The target is a heme-degrading domain-containing protein from Bacillota.

Target sequence: MENYYNYFVNKGNHPNKLDILKEEHKYIFEYFNLQTAALIMDKIIDEAKYYNRPFAARIVYNNKIIRQCFVNSYNEESIKWLGRKERVCLETKHSSYFIFLDNIDTHNYNQMIFDEEYGLCGGSFPIFIKGVPAGAITVTGLRPHEDHQVIVKALEKLF

Starting binder sequence: MMITAQYERRDGRAVLVVDIDGEEYVVDLATLEILAEPESPDYSPAIVLRAIRIAASGFDPDVLR

Modelled complex:
Amino acid sequence: MENYYNYFVNKGNHPNKLDILKEEHKYIFEYFNLQTAALIMDKIIDEAKYYNRPFAARIVYNNKIIRQCFVNSYNEESIKWLGRKERVCLETKHSSYFIFLDNIDTHNYNQMIFDEEYGLCGGSFPIFIKGVPAGAITVTGLRPHEDHQVIVKALEKLF
Amino acid sequence: MMITAQYERRDGRAVLVVDIDGEEYVVDLATLEILAEPESPDYSPAIVLRAIRIAASGFDPDVLR
């Protein structure tokens, strides 16, 4: 039986994980407040709407959700996947896409694949403020690499 | 249906501002009681209450103050 992780590993061409790591080092905030979160969410919605698919997003700051969005996806499954991807990001302090890619080579995160508390696939990106980890930005509902890309494109508009 | 939710302080109270397709509901974060609602909402009360319950999921009523 193919699990979700192996399914995504077998789907398409994956970027080099070091390129994903460069994104994480590039998008480090000088400051972050509720207005910053609102701007990020607006840009995520703008980027994600082009896919014409249901999606959800949320932003956690200091381990508390401060903003959440559902577009044609207000359901328990979206809430579950937001939390699963977010947990990978918050615990590892890397994007869930970086950890997904890293695990292909290292197998250091295989335990997360079979634990429903984790979602080892793209779509969560860390918030660092002056180099200090402070939260996560998470998207679900698109393909995992698209969920990740929407966040990066939103951050690109702000940096 | 587009639903957004964010933490705010209004009138000295911690609330969740839930926007449903451009219609704003203000909700007590702890109880999910609707404190303010649109004059002529587009969605039925049952749909609104379900949307609010989903949008509030995961927000911590005790700590975001």

Every structure and every effect on binding described here is a computational prediction, not a measurement.

The first mutant carries F59Y, and its predicted binding is weaker than that of the starting binder, which remains the reference. Binder Phe59 sits in a loop and rests against Ile65, Ile66, Arg67 and Gln68 on a target strand. Tyrosine adds only a hydroxyl, yet the mutant cannot be placed on the target with confidence. The site may lack room or a hydrogen-bond partner for that group.

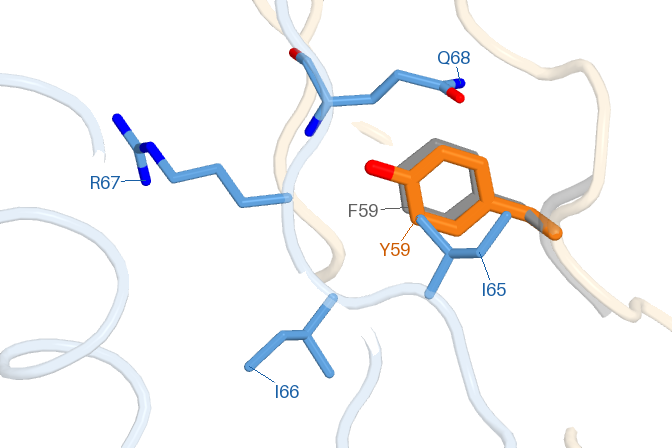
F59Y beside target Ile65, Ile66, Arg67 and Gln68, with the old side chain in gray, the new one in orange and target residues in blue. These views use one predicted model apiece and draw its polar contacts as dashes; the text follows the consensus of the predictions, so the two can differ.

A5N together with F59H is predicted to destabilize the complex greatly, and neither is kept. In the reference, Ala5 on the binder's first strand makes a backbone hydrogen bond with target Gln68. The mutant has no reliable bound arrangement. Asparagine may suit the strand poorly, and histidine is smaller and more polar than phenylalanine, but their effects cannot be separated.

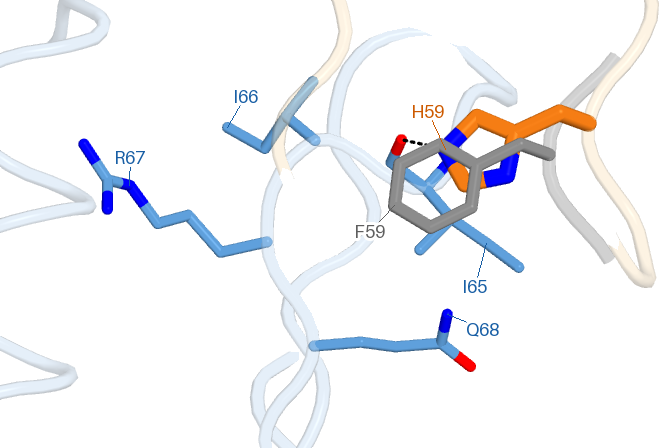
F59H with target Ile65, Ile66, Arg67 and Gln68.

With L49R, predicted affinity rises, and this mutant becomes the reference. Position 49 is in the binder's helix, where neither leucine nor arginine touches the target consistently. The contacts do not explain the gain.

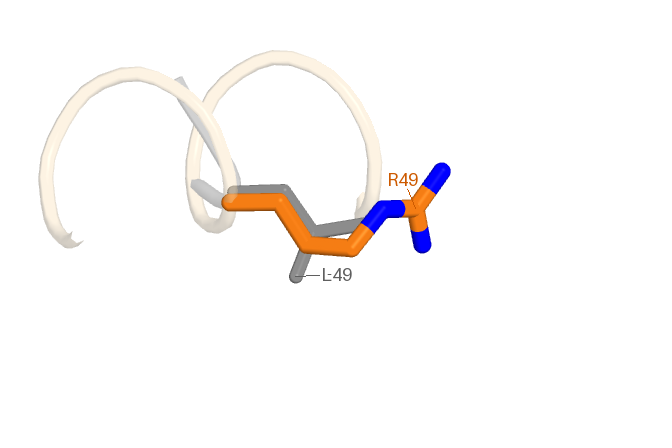
L49R, with no target residue near enough to be drawn.

F59L makes predicted binding much weaker and is discarded. Leucine keeps the binder's position 59 hydrophobic, but the contacts with target Ile65 through Gln68 give way to an uncertain placement. Hydrophobicity alone seems insufficient, and the broad, flat ring may be what fits this stretch of strand.

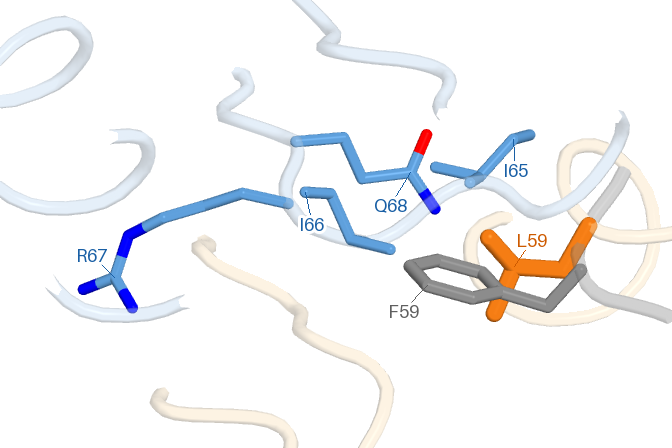
F59L with target Ile65, Ile66, Arg67 and Gln68.

The next mutant pairs A51L with I54A in the binder's helix. Predicted affinity falls, so the reference stands. Ile54 lies against target Phe70, Tyr74, Asn75 and Ile79, whereas alanine reaches only Tyr74. Leu51 makes no lasting contact where Ala51 grazes Tyr74.

Elsewhere, binder Met2 gains target Cys69, but binder Met1 leaves Tyr74, Arg50 loses its hydrogen bond to the Tyr74 backbone, and Ser57 leaves target Ile79. An underfilled hydrophobic patch is a plausible cause, though A51L may contribute.

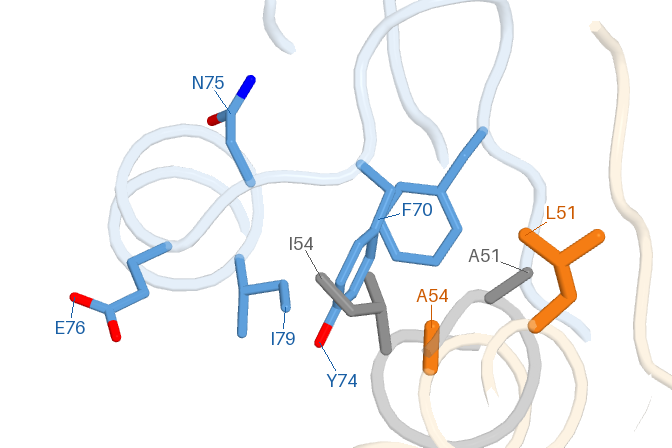
I54A and A51L with target Phe70, Tyr74, Asn75, Glu76 and Ile79.

R50Y leaves predicted binding essentially unchanged and is not adopted. At this position in the binder's helix, arginine and tyrosine both lean on target Tyr74 and hydrogen-bond to its backbone. The positive charge appears dispensable when another long side chain can do the same job.

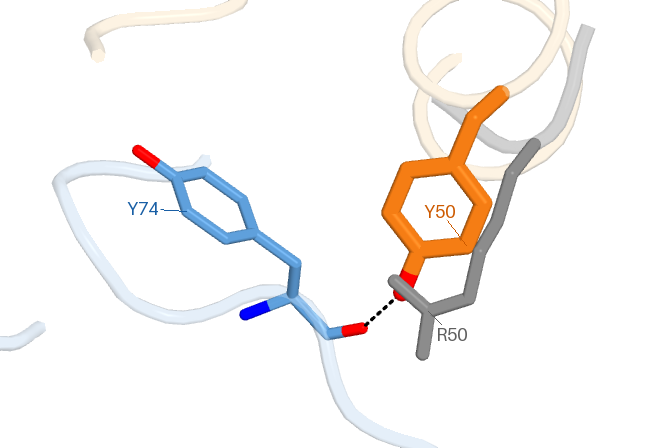
R50Y with target Tyr74.

For D60S, predicted affinity is about the same, and the reference keeps Asp60. This binder loop residue only brushes target Lys64, and serine has no persistent contact. In this background, there seems to be little interaction to lose.

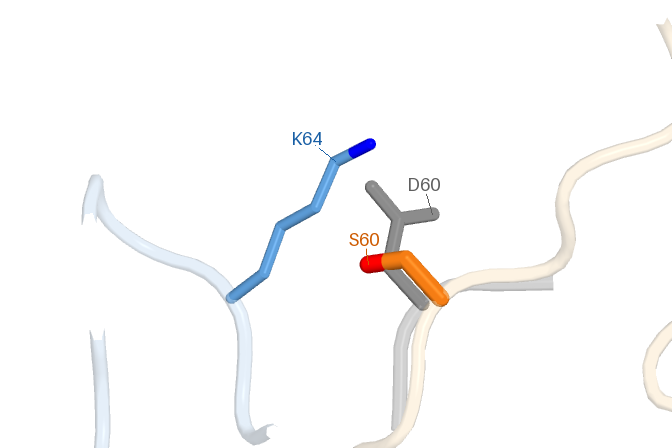
D60S with target Lys64.

F59I is predicted to destabilize the complex severely and is dropped. The fit of binder Phe59 against target Ile65 through Gln68 is replaced by no dependable arrangement. Isoleucine branches close to the backbone and, like leucine, probably cannot cover the surface that the ring does.

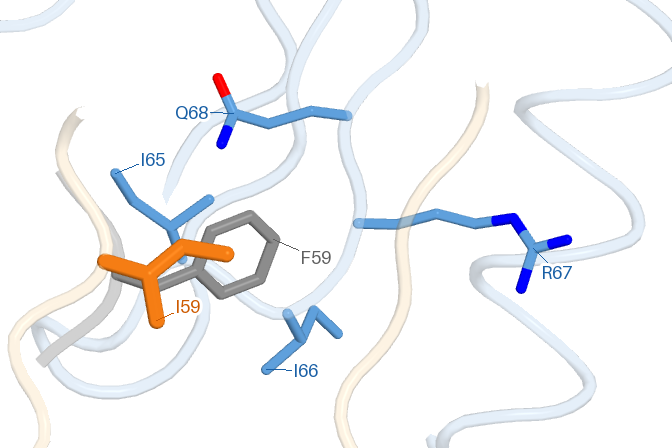
F59I with target Ile65, Ile66, Arg67 and Gln68.

Predicted binding is far weaker with A55Y, which is also set aside. Ala55, in the binder's helix, hydrogen-bonds through its backbone to target Gln68, and the tyrosine mutant cannot be positioned reliably. Such a bond requires a close approach, so a large ring here probably crowds the target or the binder's own core.

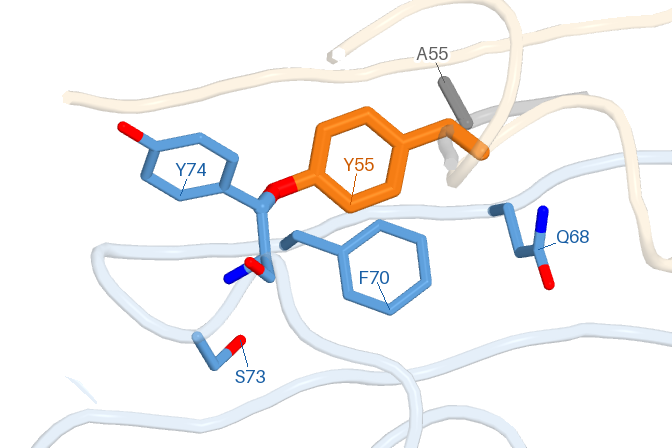
A55Y with target Gln68, Phe70, Ser73 and Tyr74.

M2I and Q6R, both on the binder's first strand, are together predicted to stabilize the complex, and both enter the reference. Met2 touches target Ile45 and Val71, while Ile2 here retains only Val71. Arg6 still lies along target Arg67, but trades the hydrogen bond of Gln6 for a close pairing of positive charges.

These contacts do not account for the improvement. Isoleucine's preference for strands may help, but neither edit can be credited alone.

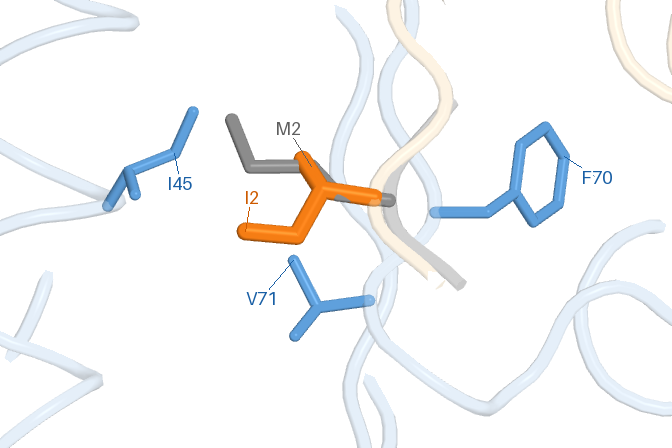
M2I with target Ile45, Phe70 and Val71.

T4V raises predicted affinity and is carried forward. On the same binder strand, Thr4 contacts target Cys69, and Val4 contacts both Cys69 and Arg67. Valine has nearly the shape of threonine, with a methyl in place of the hydroxyl. That likely suits a neighborhood formed by cysteine and the hydrocarbon portion of arginine.

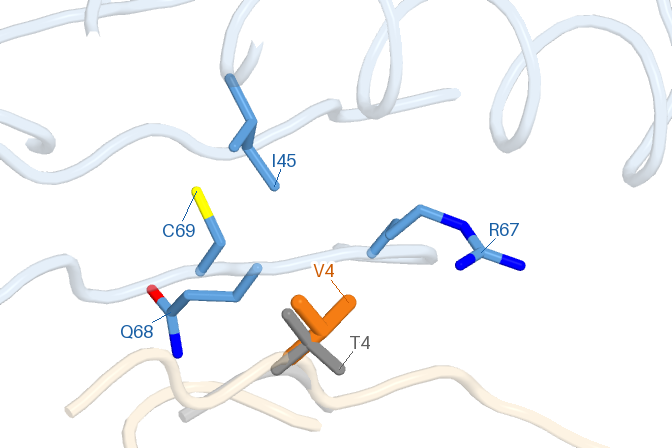
T4V with target Ile45, Arg67, Gln68 and Cys69.

Combining F59I with V63E sends predicted affinity sharply down, and the reference is retained. Binder Ile59 touches only target Ile65, giving up Ile66, Arg67 and Gln68. Binder Glu63 scarcely reaches target Lys64, despite their opposite charges, whereas Val63 rests against it. Binder Met1 also loses its contact with target Tyr74, and Arg50 its bond to that residue's backbone.

F59I alone causes a large predicted loss in an earlier background, so it may be enough to explain this one. The effect of V63E remains unknown.

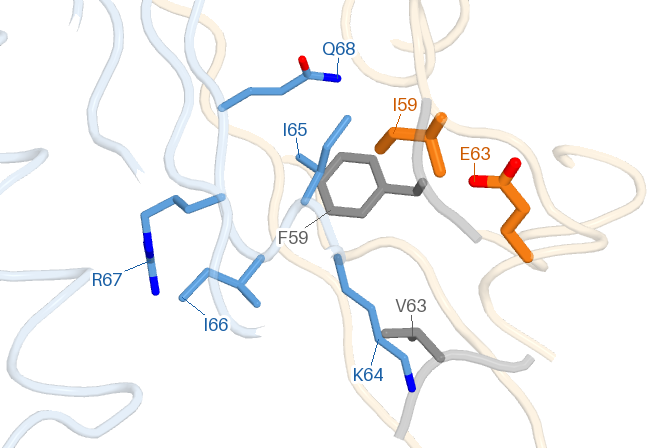
F59I and V63E with target Lys64, Ile65, Ile66, Arg67 and Gln68.

A36S has no appreciable effect on predicted binding and is not retained. Neither alanine nor serine in this binder loop makes regular contact with the target, consistent with a tolerant position outside the interface.

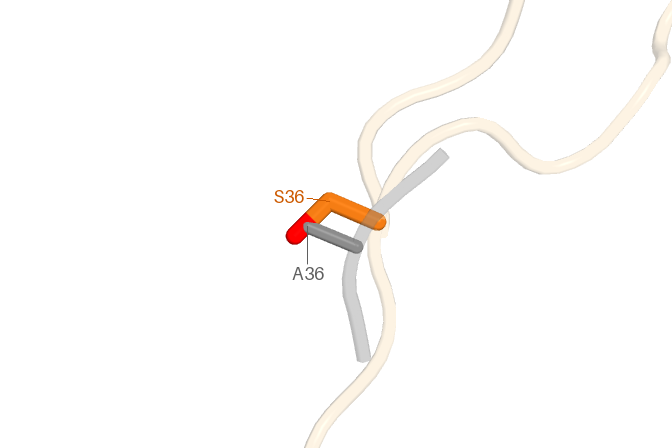
A36S, with no target residue within drawing range.

The mutant with I3V and V4T is predicted to destabilize the complex, so the reference keeps Ile3 and Val4. Binder Val3 preserves the backbone hydrogen bond with target Phe70 but no longer reaches Tyr74. Binder Thr4 keeps target Cys69 and loses Arg67. V4T undoes an edit that is favorable on its own, so it probably explains at least part of the loss. Shortening position 3 may add to it.

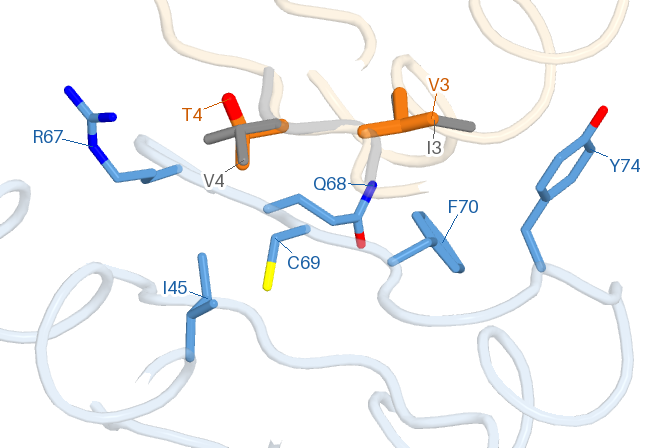
I3V and V4T with target Ile45, Arg67, Gln68, Cys69, Phe70 and Tyr74.

With I2Y, predicted binding is much weaker, and the edit is rejected. In the reference model, binder Ile2 nestles against target Ile45 and Val71, while Tyr2 makes only glancing contact with Phe70 and Val71. This patch accommodates methionine and isoleucine, which suggests that it suits an aliphatic side chain better than a bulky, rigid ring.

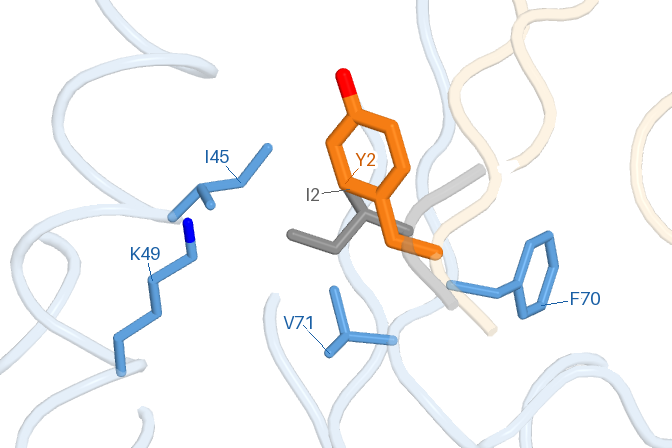
I2Y with target Ile45, Lys49, Phe70 and Val71.

Y7P is predicted to stabilize the complex and gives a new reference. Tyr7, on the binder's first strand, forms a backbone hydrogen bond with target Ile66. Proline, which has no amide hydrogen to donate, lacks that bond and sits against Ile66 instead.

Contacts also change farther away. Binder Ile3 gains side-chain contact with target Phe70, Arg53 forms a salt bridge with target Glu76, and the backbone of Asp62 hydrogen-bonds to target Lys64. In exchange, binder Met1 loses its additional bond to target Asn72, though their backbones stay paired. Binder Val4 leaves target Cys69, and Arg50 loses its bond to the target Tyr74 backbone. The gain may reflect a reseating of the whole binder more than the proline contact itself.

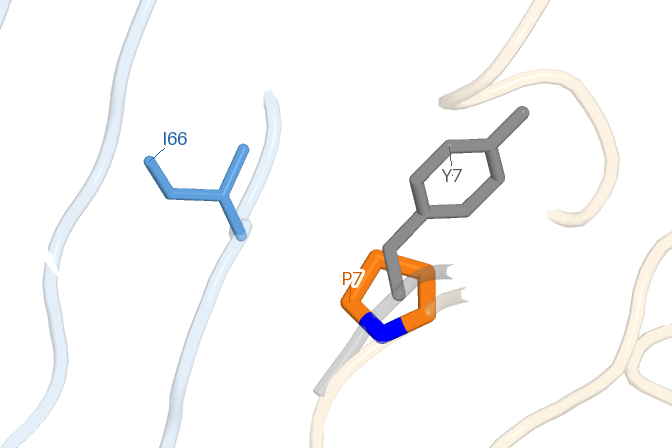
Y7P with target Ile66.

Predicted affinity falls when I54V is combined with D62S, and neither is carried forward. Binder Val54 keeps target Phe70 and Tyr74 but falls short of Glu76 and Ile79, which Ile54 reaches. Binder Ser62 lacks the backbone bond that Asp62 makes to target Lys64.

The surrounding binder loop loosens too, with Phe59 losing target Ile66 and Arg67, and Asp60 losing Lys64. Either edit could be responsible, although both mutants that shorten Ile54 lose Ile79 and have weaker predicted binding.

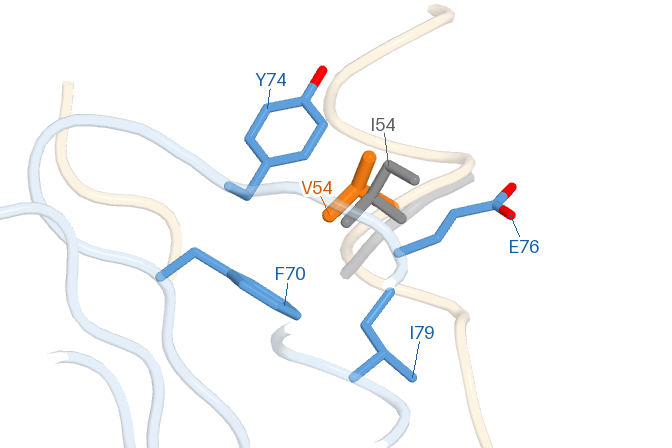
I54V with target Phe70, Tyr74, Glu76 and Ile79.

M1D with V63I is predicted to destabilize the complex markedly, leaving the reference as it is. Binder Asp1 keeps the backbone pairing with target Asn72 and adds another hydrogen bond to that residue. Binder Ile63 touches target Lys64, as valine does. Binder Val4 regains target Cys69 and Arg50 its bond to the Tyr74 backbone, while Ile3 loses its side-chain contact with target Phe70 and Asp62 its bond to Lys64.

This partly reverses the rearrangement seen with Y7P. The contacts do not clearly explain so large a loss, and it cannot be assigned to either edit.

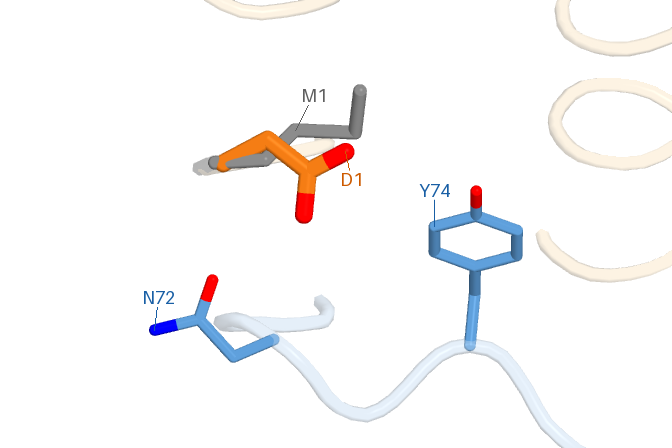
M1D with target Asn72 and Tyr74.

The best design overall carries M2I, T4V, Q6R, Y7P and L49R. Its modelled interface is confident, and its predicted binding is much stronger than that of the starting binder.

Final binder sequence: MIIVARPERRDGRAVLVVDIDGEEYVVDLATLEILAEPESPDYSPAIVRRAIRIAASGFDPDVLR

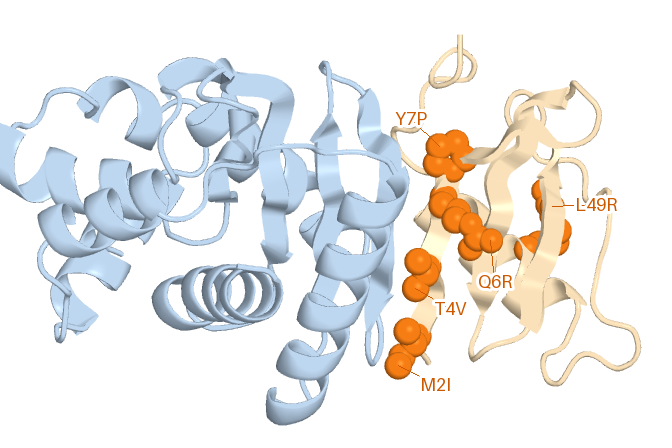
The whole final complex, with the target in pale blue, the binder in pale orange and side chains that differ from the start as orange spheres.

For this target, the predictions favor a binder strand whose backbone pairs through positions 1, 3 and 5 with target Asn72, Phe70 and Gln68. Aliphatic side chains suit this strand: Ile2 by target Ile45 and Lys49, Ile3 against Phe70 and Tyr74, and Val4 by Arg67. Pro7 against target Ile66 is favored even at the cost of a backbone bond. Arg6 is accepted beside target Arg67, though its own contribution is unresolved.

In the binder's helix, the predictions favor Ile54 spanning target Phe70, Tyr74, Glu76 and Ile79, and a small residue at 55, whose backbone joins that of Ser57 in bonding to target Gln68. Position 50 accepts arginine or tyrosine, and Arg49 helps without a steady contact. In the following loop, phenylalanine at 59 outperforms every replacement tried against target Ile65 through Gln68.

Salt bridges from binder Arg53 to target Glu76 and binder Asp60 to target Lys64 complete the final model, with binder Asp62 and Val63 also meeting Lys64. Neither bridge is tested separately in that background.

The predictions argue most clearly against replacing binder Phe59 or putting tyrosine at 2 or 55. They also disfavor threonine at 4 and, on the less certain evidence of paired edits, shortening Ile3 or Ile54 or combining Asp1 with Ile63.